Mutating a nanobody against a DUF190 domain protein

The starting design is a 125-residue nanobody that meets its target, a DUF190 domain-containing protein from Larsenimonas, with all three CDR loops and part of its framework.

Target: MNGFEVLFMAPEGRRHQGEQVLEKVISLASELGINSYTRRLDTEAQGQNGRTHSAHFFELADRPEEVMFVLDDHHCNELIKVVTAAELPLFCLKRPIEYWQLGATT

Starting nanobody: QVQLQESGGGTVQPGGSLKLSCSAAPETFSSFSAVGWFRQAPGQEREFVAGINLSRGTTYYADSVKGRFTISRDNAMNAVYLQMNSVKAEDTAVYYCAAMRLEISGGRPVYIIYWGQGTQVTVSS

Modelled complex:
Amino acid sequence: MNGFEVLFMAPEGRRHQGEQVLEKVISLASELGINSYTRRLDTEAQGQNGRTHSAHFFELADRPEEVMFVLDDHHCNELIKVVTAAELPLFCLKRPIEYWQLGATT
Amino acid sequence: QVQLQESGGGTVQPGGSLKLSCSAAPETFSSFSAVGWFRQAPGQEREFVAGINLSRGTTYYADSVKGRFTISRDNAMNAVYLQMNSVKAEDTAVYYCAAMRLEISGGRPVYIIYWGQGTQVTVSS
Repeated sequence: MNGFEVLFMAPEGRRHQGEQVLEKVISLASELGINSYTRRLDTEAQGQNGRTHSAHFFELADRPEEVMFVLDDHHCNELIKVVTAAELPLFCLKRPIEYWQLGATT
Repeated sequence: QVQLQESGGGTVQPGGSLKLSCSAAPETFSSFSAVGWFRQAPGQEREFVAGINLSRGTTYYADSVKGRFTISRDNAMNAVYLQMNSVKAEDTAVYYCAAMRLEISGGRPVYIIYWGQGTQVTVSS
């Protein structure tokens, strides 16, 4: 199948007008019938495990958080449209992909 | 440009107490991920003393100050405090407020640290 990987990124726990930004993305996707996503915390922001006192300061900080969707063209366009209209302070990218299920019986 | 301003420094006797304050302008602390207090004595490396995550309220204390110092925030006053109790001669230093923001710009997460100018704390009899 041809479609898109769509990634939304913001600091963990970021809020906009009282709502958590990435929770709002998930909620908007659900309203479009998009119920499958992947949520990750970036380990690069945690990888500064040095023995200095500054390392402890970085460990306190919020980490980059990502919500990812694999979507066909139609759902990709609809999701980006509604998220854009919500004016959420986040980073978005999309990548054209080819995807399929391995090992499935049909 | 964000400016951090420390206040509350001064001279205190051993065993005494002092409260440091940090404010931010023109932005509030709501745009930051964490705030920390660092200190530097003459001829010493800068030491991370205490910090607080602004979303979760999680705190950190260096072993040298644990049980004596308390970090807190006041969202209404847009301030972060360091309560210094049972101070020792070893606590004599310039104390710096630092605020850290995670920005996701140009497709990359970047941590940016803003520093205050520092406030002197002197513990002397």

Numbering runs sequentially along each chain, with no antibody scheme. The nanobody's framework and CDR3 cover a helix bearing target Phe57, Phe58 and Leu60. CDR1 and CDR2 meet the following loop at target Ala61 and Asp62, and CDR3 extends to strands carrying target Met9, Pro11 and Phe91.

All structures and effects on binding described here are computed predictions, not measurements. Each mutant is built on and compared with the incumbent, the best design so far. Mutations are always in the nanobody.

The first mutant changes Thr59 to Asp in CDR2, where the threonine only grazes target Leu60. Predicted affinity is about unchanged, and the starting design stays. Aspartate makes the same faint contact, so the position seems too peripheral for the charge to matter.

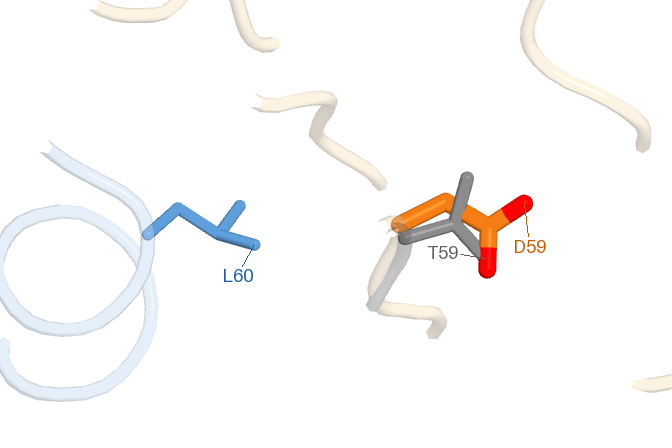
Thr59 to Asp near target Leu60, with the old side chain gray, the new one orange and target residues blue. Only one of the repeated predictions is pictured each time, with dashes for its possible hydrogen bonds; the text goes by what most predictions agree on, which may be fewer bonds.

In CDR1, Ser33 rests against target Ala61 and Asp62 and hydrogen bonds to the latter. With Ser33 to Ile, predicted affinity holds level, and the mutation is dropped. Isoleucine trades the hydrogen bonds for contact with target Pro11, apparently an even exchange.

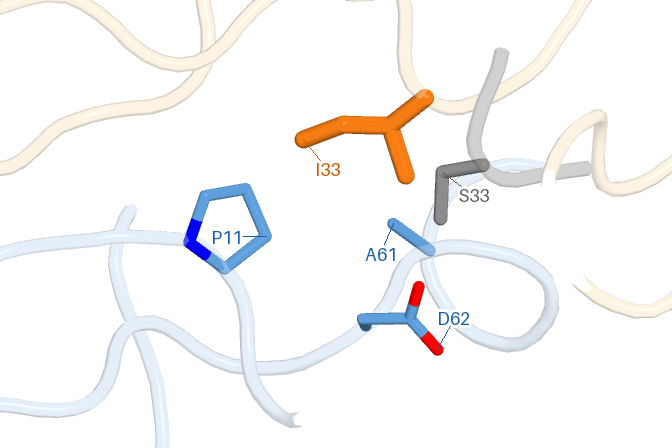
Ser33 to Ile, with target Pro11, Ala61 and Asp62.

Next comes Asn53 to Ser in CDR2, where asparagine hydrogen bonds to target Asp62 and the backbone of target Leu60. The mutant is predicted to bind better and becomes the incumbent. Serine gives up Asp62 but keeps the backbone bond and nestles against Leu60, while nanobody Arg56 gains a bond to the backbone of target Glu59. The smaller residue may let CDR2 settle closer to the helix end.

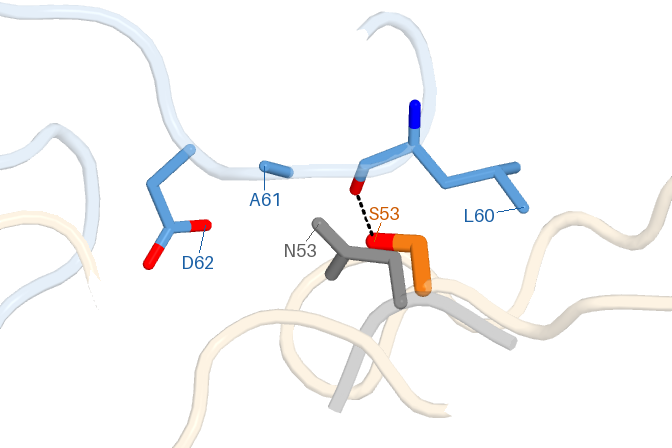
Asn53 to Ser, with target Leu60, Ala61 and Asp62.

Gly106 to Trp alters a CDR3 residue that just brushes target Phe91. Predicted affinity increases, and the mutation is carried forward. Tryptophan also hardly meets Phe91, but nanobody Leu102 gains a backbone hydrogen bond to target Arg14, and nanobody Ile104 reaches target Pro11 and Pro64. The benefit may come indirectly, through the shape of the loop.

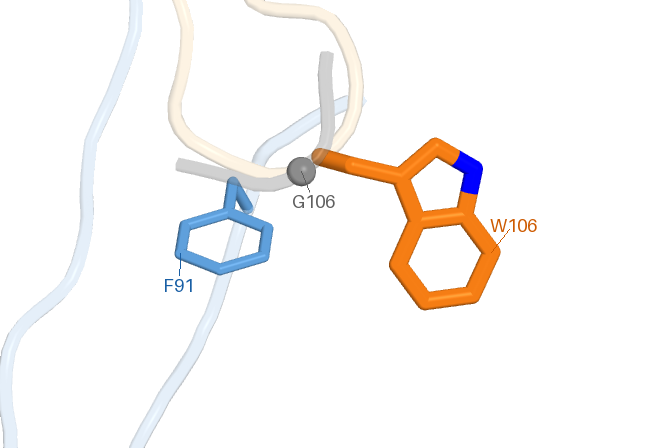
Gly106 to Trp beside target Phe91.

A double mutant combines Ser53 to Asn, at the contact with target Leu60, and Leu102 to Asp, in a CDR3 residue lying against target Pro11, Asp62, Arg63 and Pro64. Predicted affinity falls sharply, and the incumbent stands. Asp102 forms a salt bridge with target Arg14, but loses Arg63 and Pro64 and sits near the like charge of Asp62. That probably hurts, although the mutant also undoes the earlier gain at position 53.

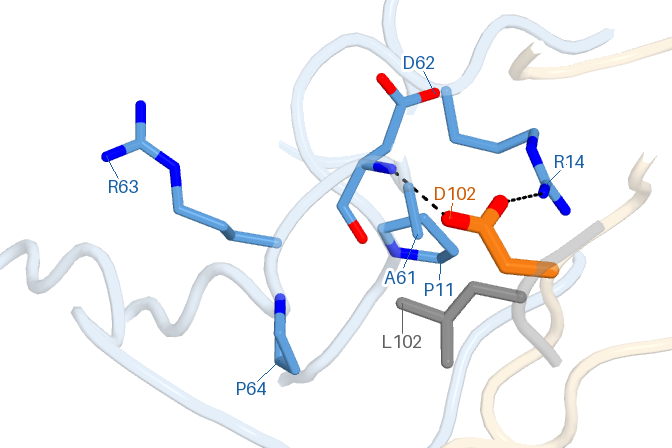
Leu102 to Asp, with target Pro11, Arg14, Asp62, Arg63 and Pro64.

Another pair is Ser33 to Gly and Ile112 to Asp. The serine touches target Ala61 and bonds to the backbone of Asp62, while the CDR3 isoleucine has no lasting target contact. Together they are predicted to improve binding, and both join the incumbent. Gly33 only skims the target and Asp112 stays clear, but nanobody Ala34 reaches target Phe57, and nanobody Tyr111 regains a bond to the Asp62 backbone. The loops may be seated better, though neither mutation can be credited alone.

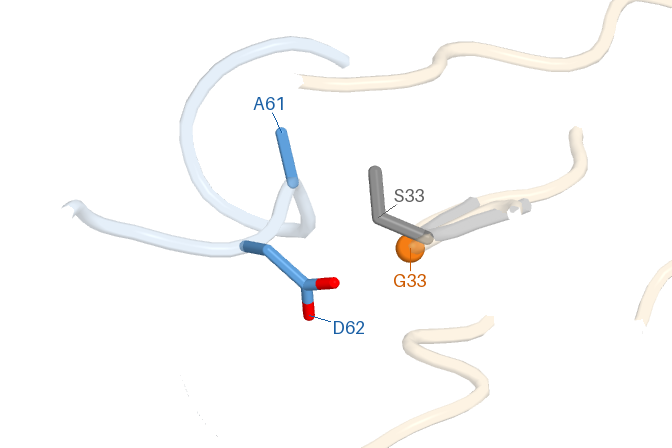
Ser33 to Gly, with target Ala61 and Asp62.

Arg101 to Ile and Leu102 to Trp change a residue that grazes target Arg14 and the leucine lying against target Pro11 and Pro64. The mutant is predicted to bind about as well and is not kept. Ile101 makes no steady contact. Trp102 retains both prolines and adds target Met9, Ala10 and Ala45, but loses Arg14, Asp62 and Arg63, so gains and losses may cancel.

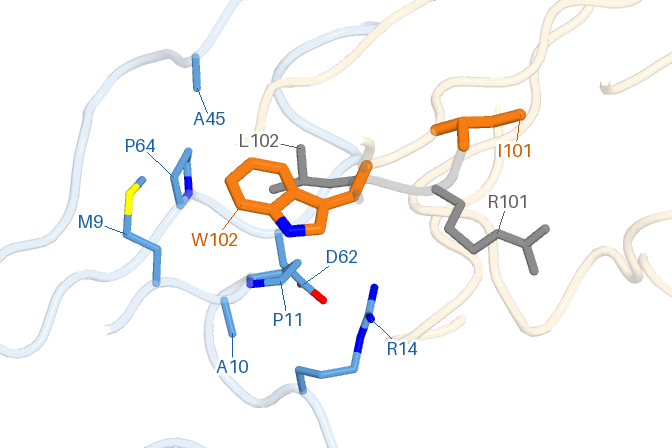
Arg101 to Ile and Leu102 to Trp, with target Met9, Pro11, Arg14 and Pro64 among the residues drawn.

Gly107, which lightly touches target Met9 and Phe91, is the site of Gly107 to Val. This mutant is predicted to bind far worse and is discarded. Valine finds no stable contact, and nanobody Leu102 loses its bond to target Arg14. The CDR3 turn may need a backbone shape that glycine adopts easily and valine resists.

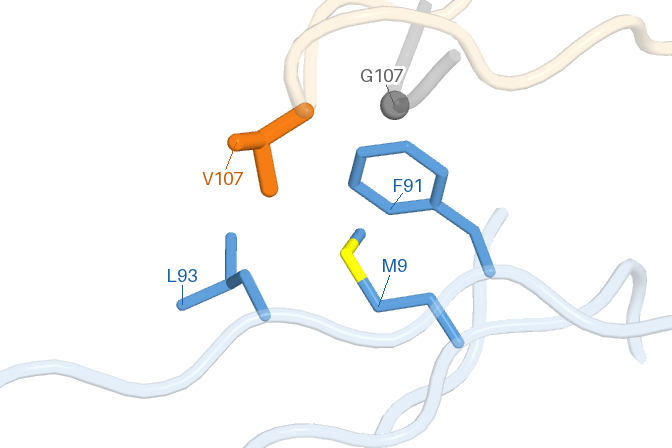
Gly107 to Val, with target Met9, Phe91 and Leu93.

Ser53 to Thr, beside target Leu60, is paired with Tyr111 to Leu. The tyrosine lies against target Ala45, Phe58 and Ala61 and bonds to the Asp62 backbone. Predicted affinity decreases greatly, so neither is kept. Threonine still touches Leu60 but loses the hydrogen bond, and leucine has only a backbone bond to target Asn49. Either loss could be responsible.

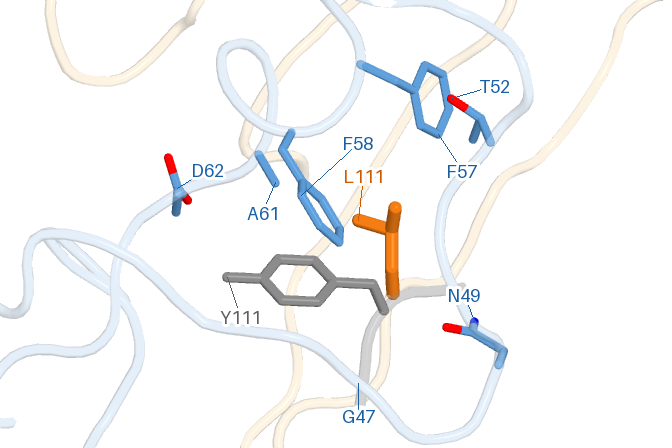
Tyr111 to Leu, with target Asn49, Phe58, Ala61 and Asp62 among the residues drawn.

Ser53 to Leu, on its own, replaces the hydroxyl near the backbone of target Leu60. It is predicted to impair binding severely, and serine stays. Leucine contacts target Phe57 instead, and nanobody Arg56 loses its bond to target Glu59. This site seems to suit a small hydrogen-bonding residue.

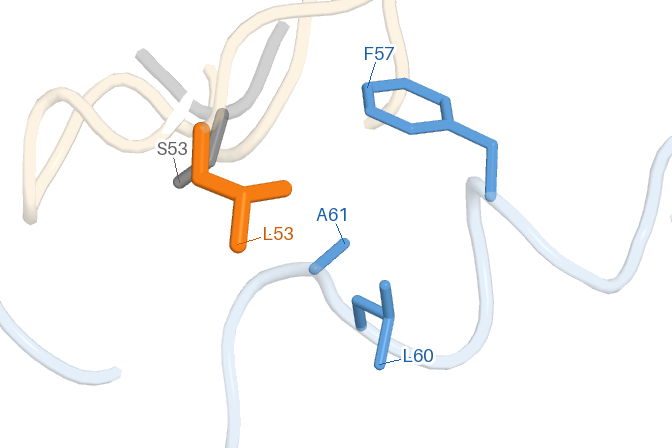
Ser53 to Leu, with target Phe57, Leu60 and Ala61.

Glu103 to Gly changes the CDR3 residue that forms a salt bridge with target Arg14. Predicted affinity falls steeply, and the incumbent remains. Glycine merely brushes target Phe91, and nanobody Arg56 loses its own bridge to target Glu12. The charge pair at 103 may help hold the whole nanobody in position.

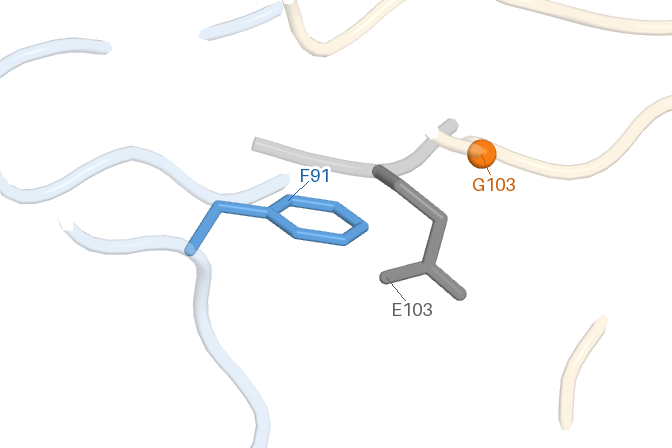
Glu103 to Gly near target Phe91, with the old binder laid onto the new pose.

In CDR2, Arg56 pairs with target Glu12 and bonds to the backbone of target Glu59, Leu60 and Ala61. The Arg56 to Trp mutant is predicted to bind worse and is set aside. Tryptophan touches and hydrogen bonds to Glu12, but the charge pairing and backbone bonds are gone. Arginine's positive tip probably suits the carbonyl oxygens exposed at the helix end.

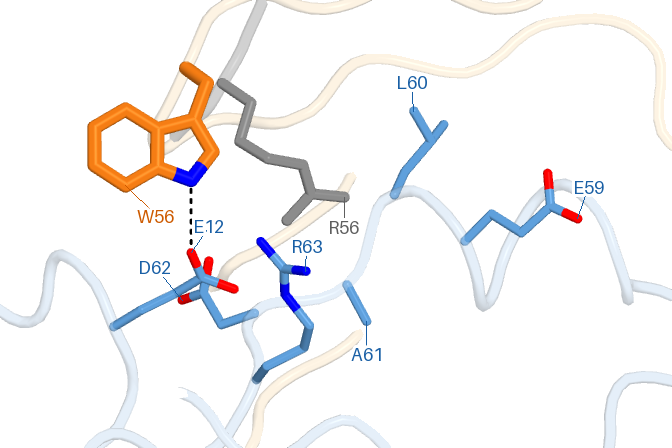
Arg56 to Trp, with target Glu12 and Glu59 through Arg63.

Leu102 to Ile moves the branch point of the side chain touching target Pro11, Asp62, Arg63 and Pro64. Predicted affinity decreases, so leucine is retained. Isoleucine keeps most contacts but misses Arg63, and nanobody Tyr111 loses its bond to target Asp62. Branching next to the backbone may fit this spot less well.

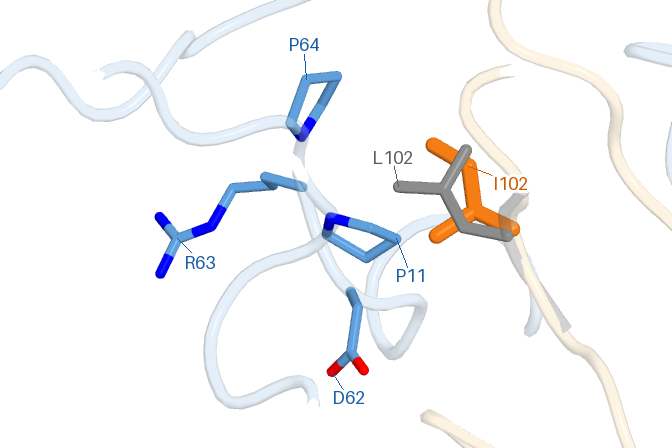
Leu102 to Ile, with target Pro11, Asp62, Arg63 and Pro64.

Pro109 to Val and Tyr111 to Arg alter CDR3 residues that both touch target Ala45, with the tyrosine also meeting Phe58, Ala61 and Asp62. The pair is predicted to bind much worse and is dropped. Valine shifts to target Pro64, while arginine keeps Phe58 and bonds to the Ala45 backbone but leaves Ala61 and Asp62. Losing the aromatic ring, proline's rigidity or both could explain it.

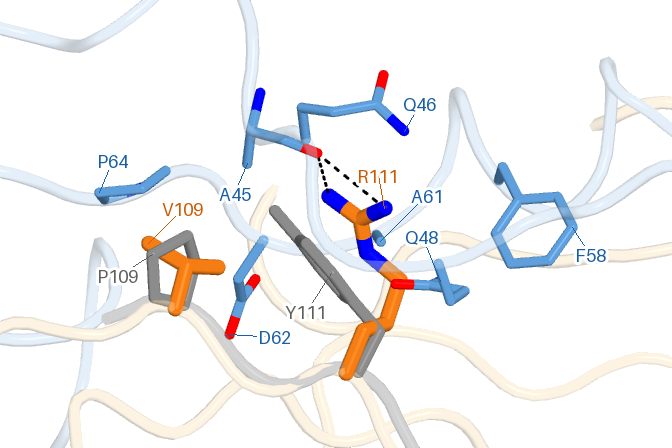
Pro109 to Val and Tyr111 to Arg, with target Ala45, Phe58, Asp62 and Pro64 among the residues drawn.

Gly33 to Pro changes the CDR1 residue that skims target Leu60 and Asp62. Predicted affinity falls a long way, and glycine stays. Proline touches target Ala61, but nanobody Ala34 leaves target Phe57 and nanobody Arg56 loses target Glu12. Since isoleucine was tolerated here earlier, proline's constrained backbone is a likelier cause than bulk.

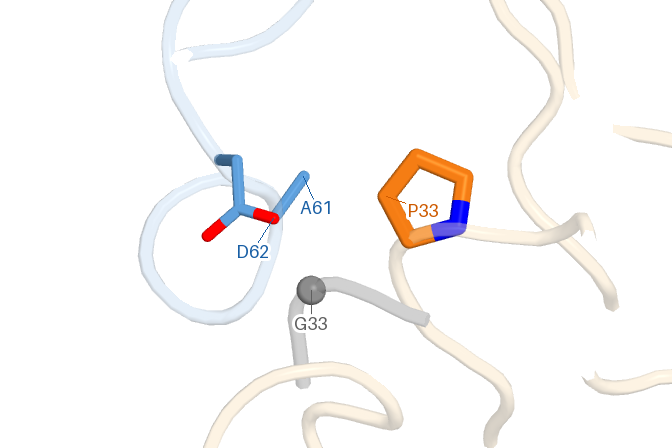
Gly33 to Pro, with target Ala61 and Asp62.

Tyr111 to Asp, alone, replaces the ring spanning target Ala45, Phe58, Ala61 and Asp62. It is predicted to impair binding and is not adopted. Aspartate retains only Phe58, suggesting that a short, charged side chain cannot cover this largely nonpolar patch.

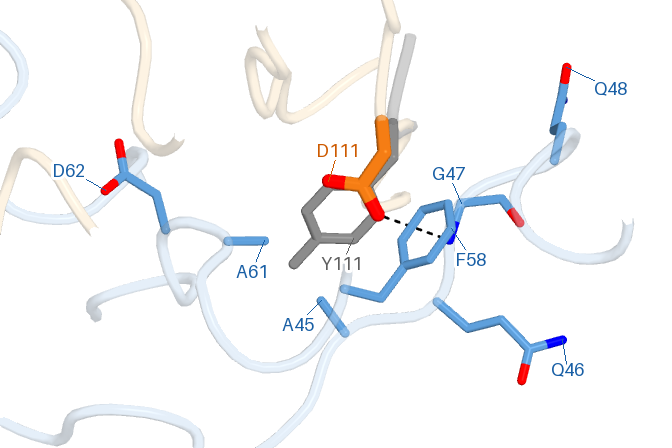
Tyr111 to Asp, with target Ala45, Phe58, Ala61 and Asp62 among the residues drawn.

Arg56 to Ile comes with Tyr60 to Thr in CDR2. The arginine engages target Glu12 and the helix end, and the tyrosine rests on target His56. Predicted affinity decreases, and the incumbent holds. Threonine still reaches His56, whereas isoleucine makes no lasting contact. Losing the arginine is a plausible cause, though this mutant does not isolate it.

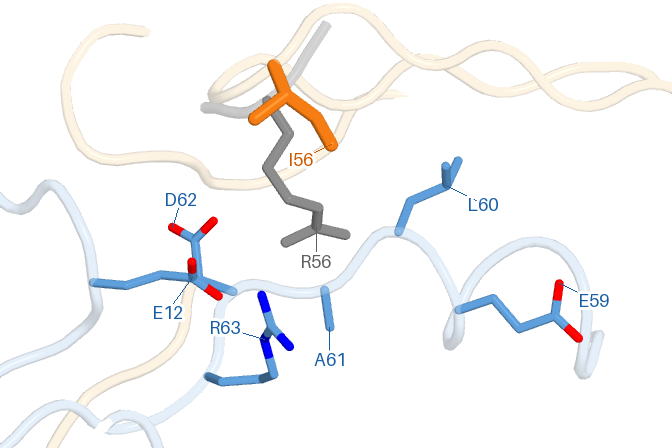
Arg56 to Ile, with target Glu12 and Glu59 through Arg63.

The best design overall carries Ser33 to Gly, Asn53 to Ser, Gly106 to Trp and Ile112 to Asp. It is predicted to bind far better than the start, with moderate confidence in the modelled interface.

Final nanobody: QVQLQESGGGTVQPGGSLKLSCSAAPETFSSFGAVGWFRQAPGQEREFVAGISLSRGTTYYADSVKGRFTISRDNAMNAVYLQMNSVKAEDTAVYYCAAMRLEISWGRPVYDIYWGQGTQVTVSS

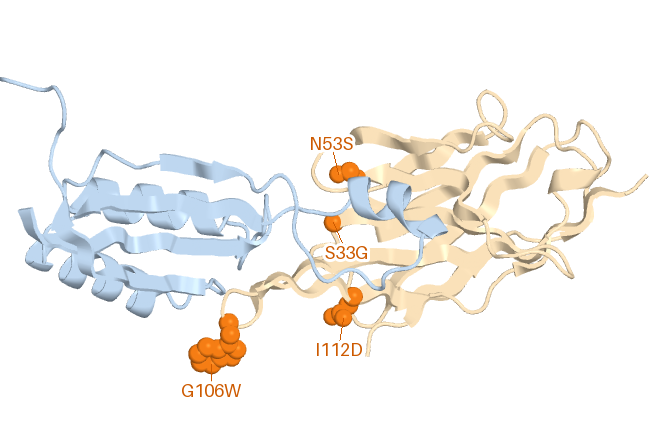
The final complex, with the target pale blue, the nanobody pale orange and side chains that differ from the start as orange spheres.

For this target, the predictions favor nonpolar cover for the helix and strands, with polar contacts alongside. Nanobody Ala34, Phe38, Phe48, Ala98 and Met100 surround target Phe57, and nanobody Ile104 covers target Met9, Pro11 and Phe91, though none of these was varied. Nanobody position 102 prefers leucine against the target's prolines, with tryptophan tolerated in one pairing, and 111 prefers tyrosine over target Phe58. The favored polar residues are a small serine at 53 for the target's Leu60 backbone, arginine at 56 for its Glu12 and helix end, and glutamate at 103 for its Arg14.

Away from the main contacts, the predictions favor tryptophan at 106, glycine at 107, and glycine at 33 together with aspartate at 112. They argue against proline at 33, valine at 107, larger residues at 53, removing the charge at 56 or 103, and putting charge at 111 or, probably, 102.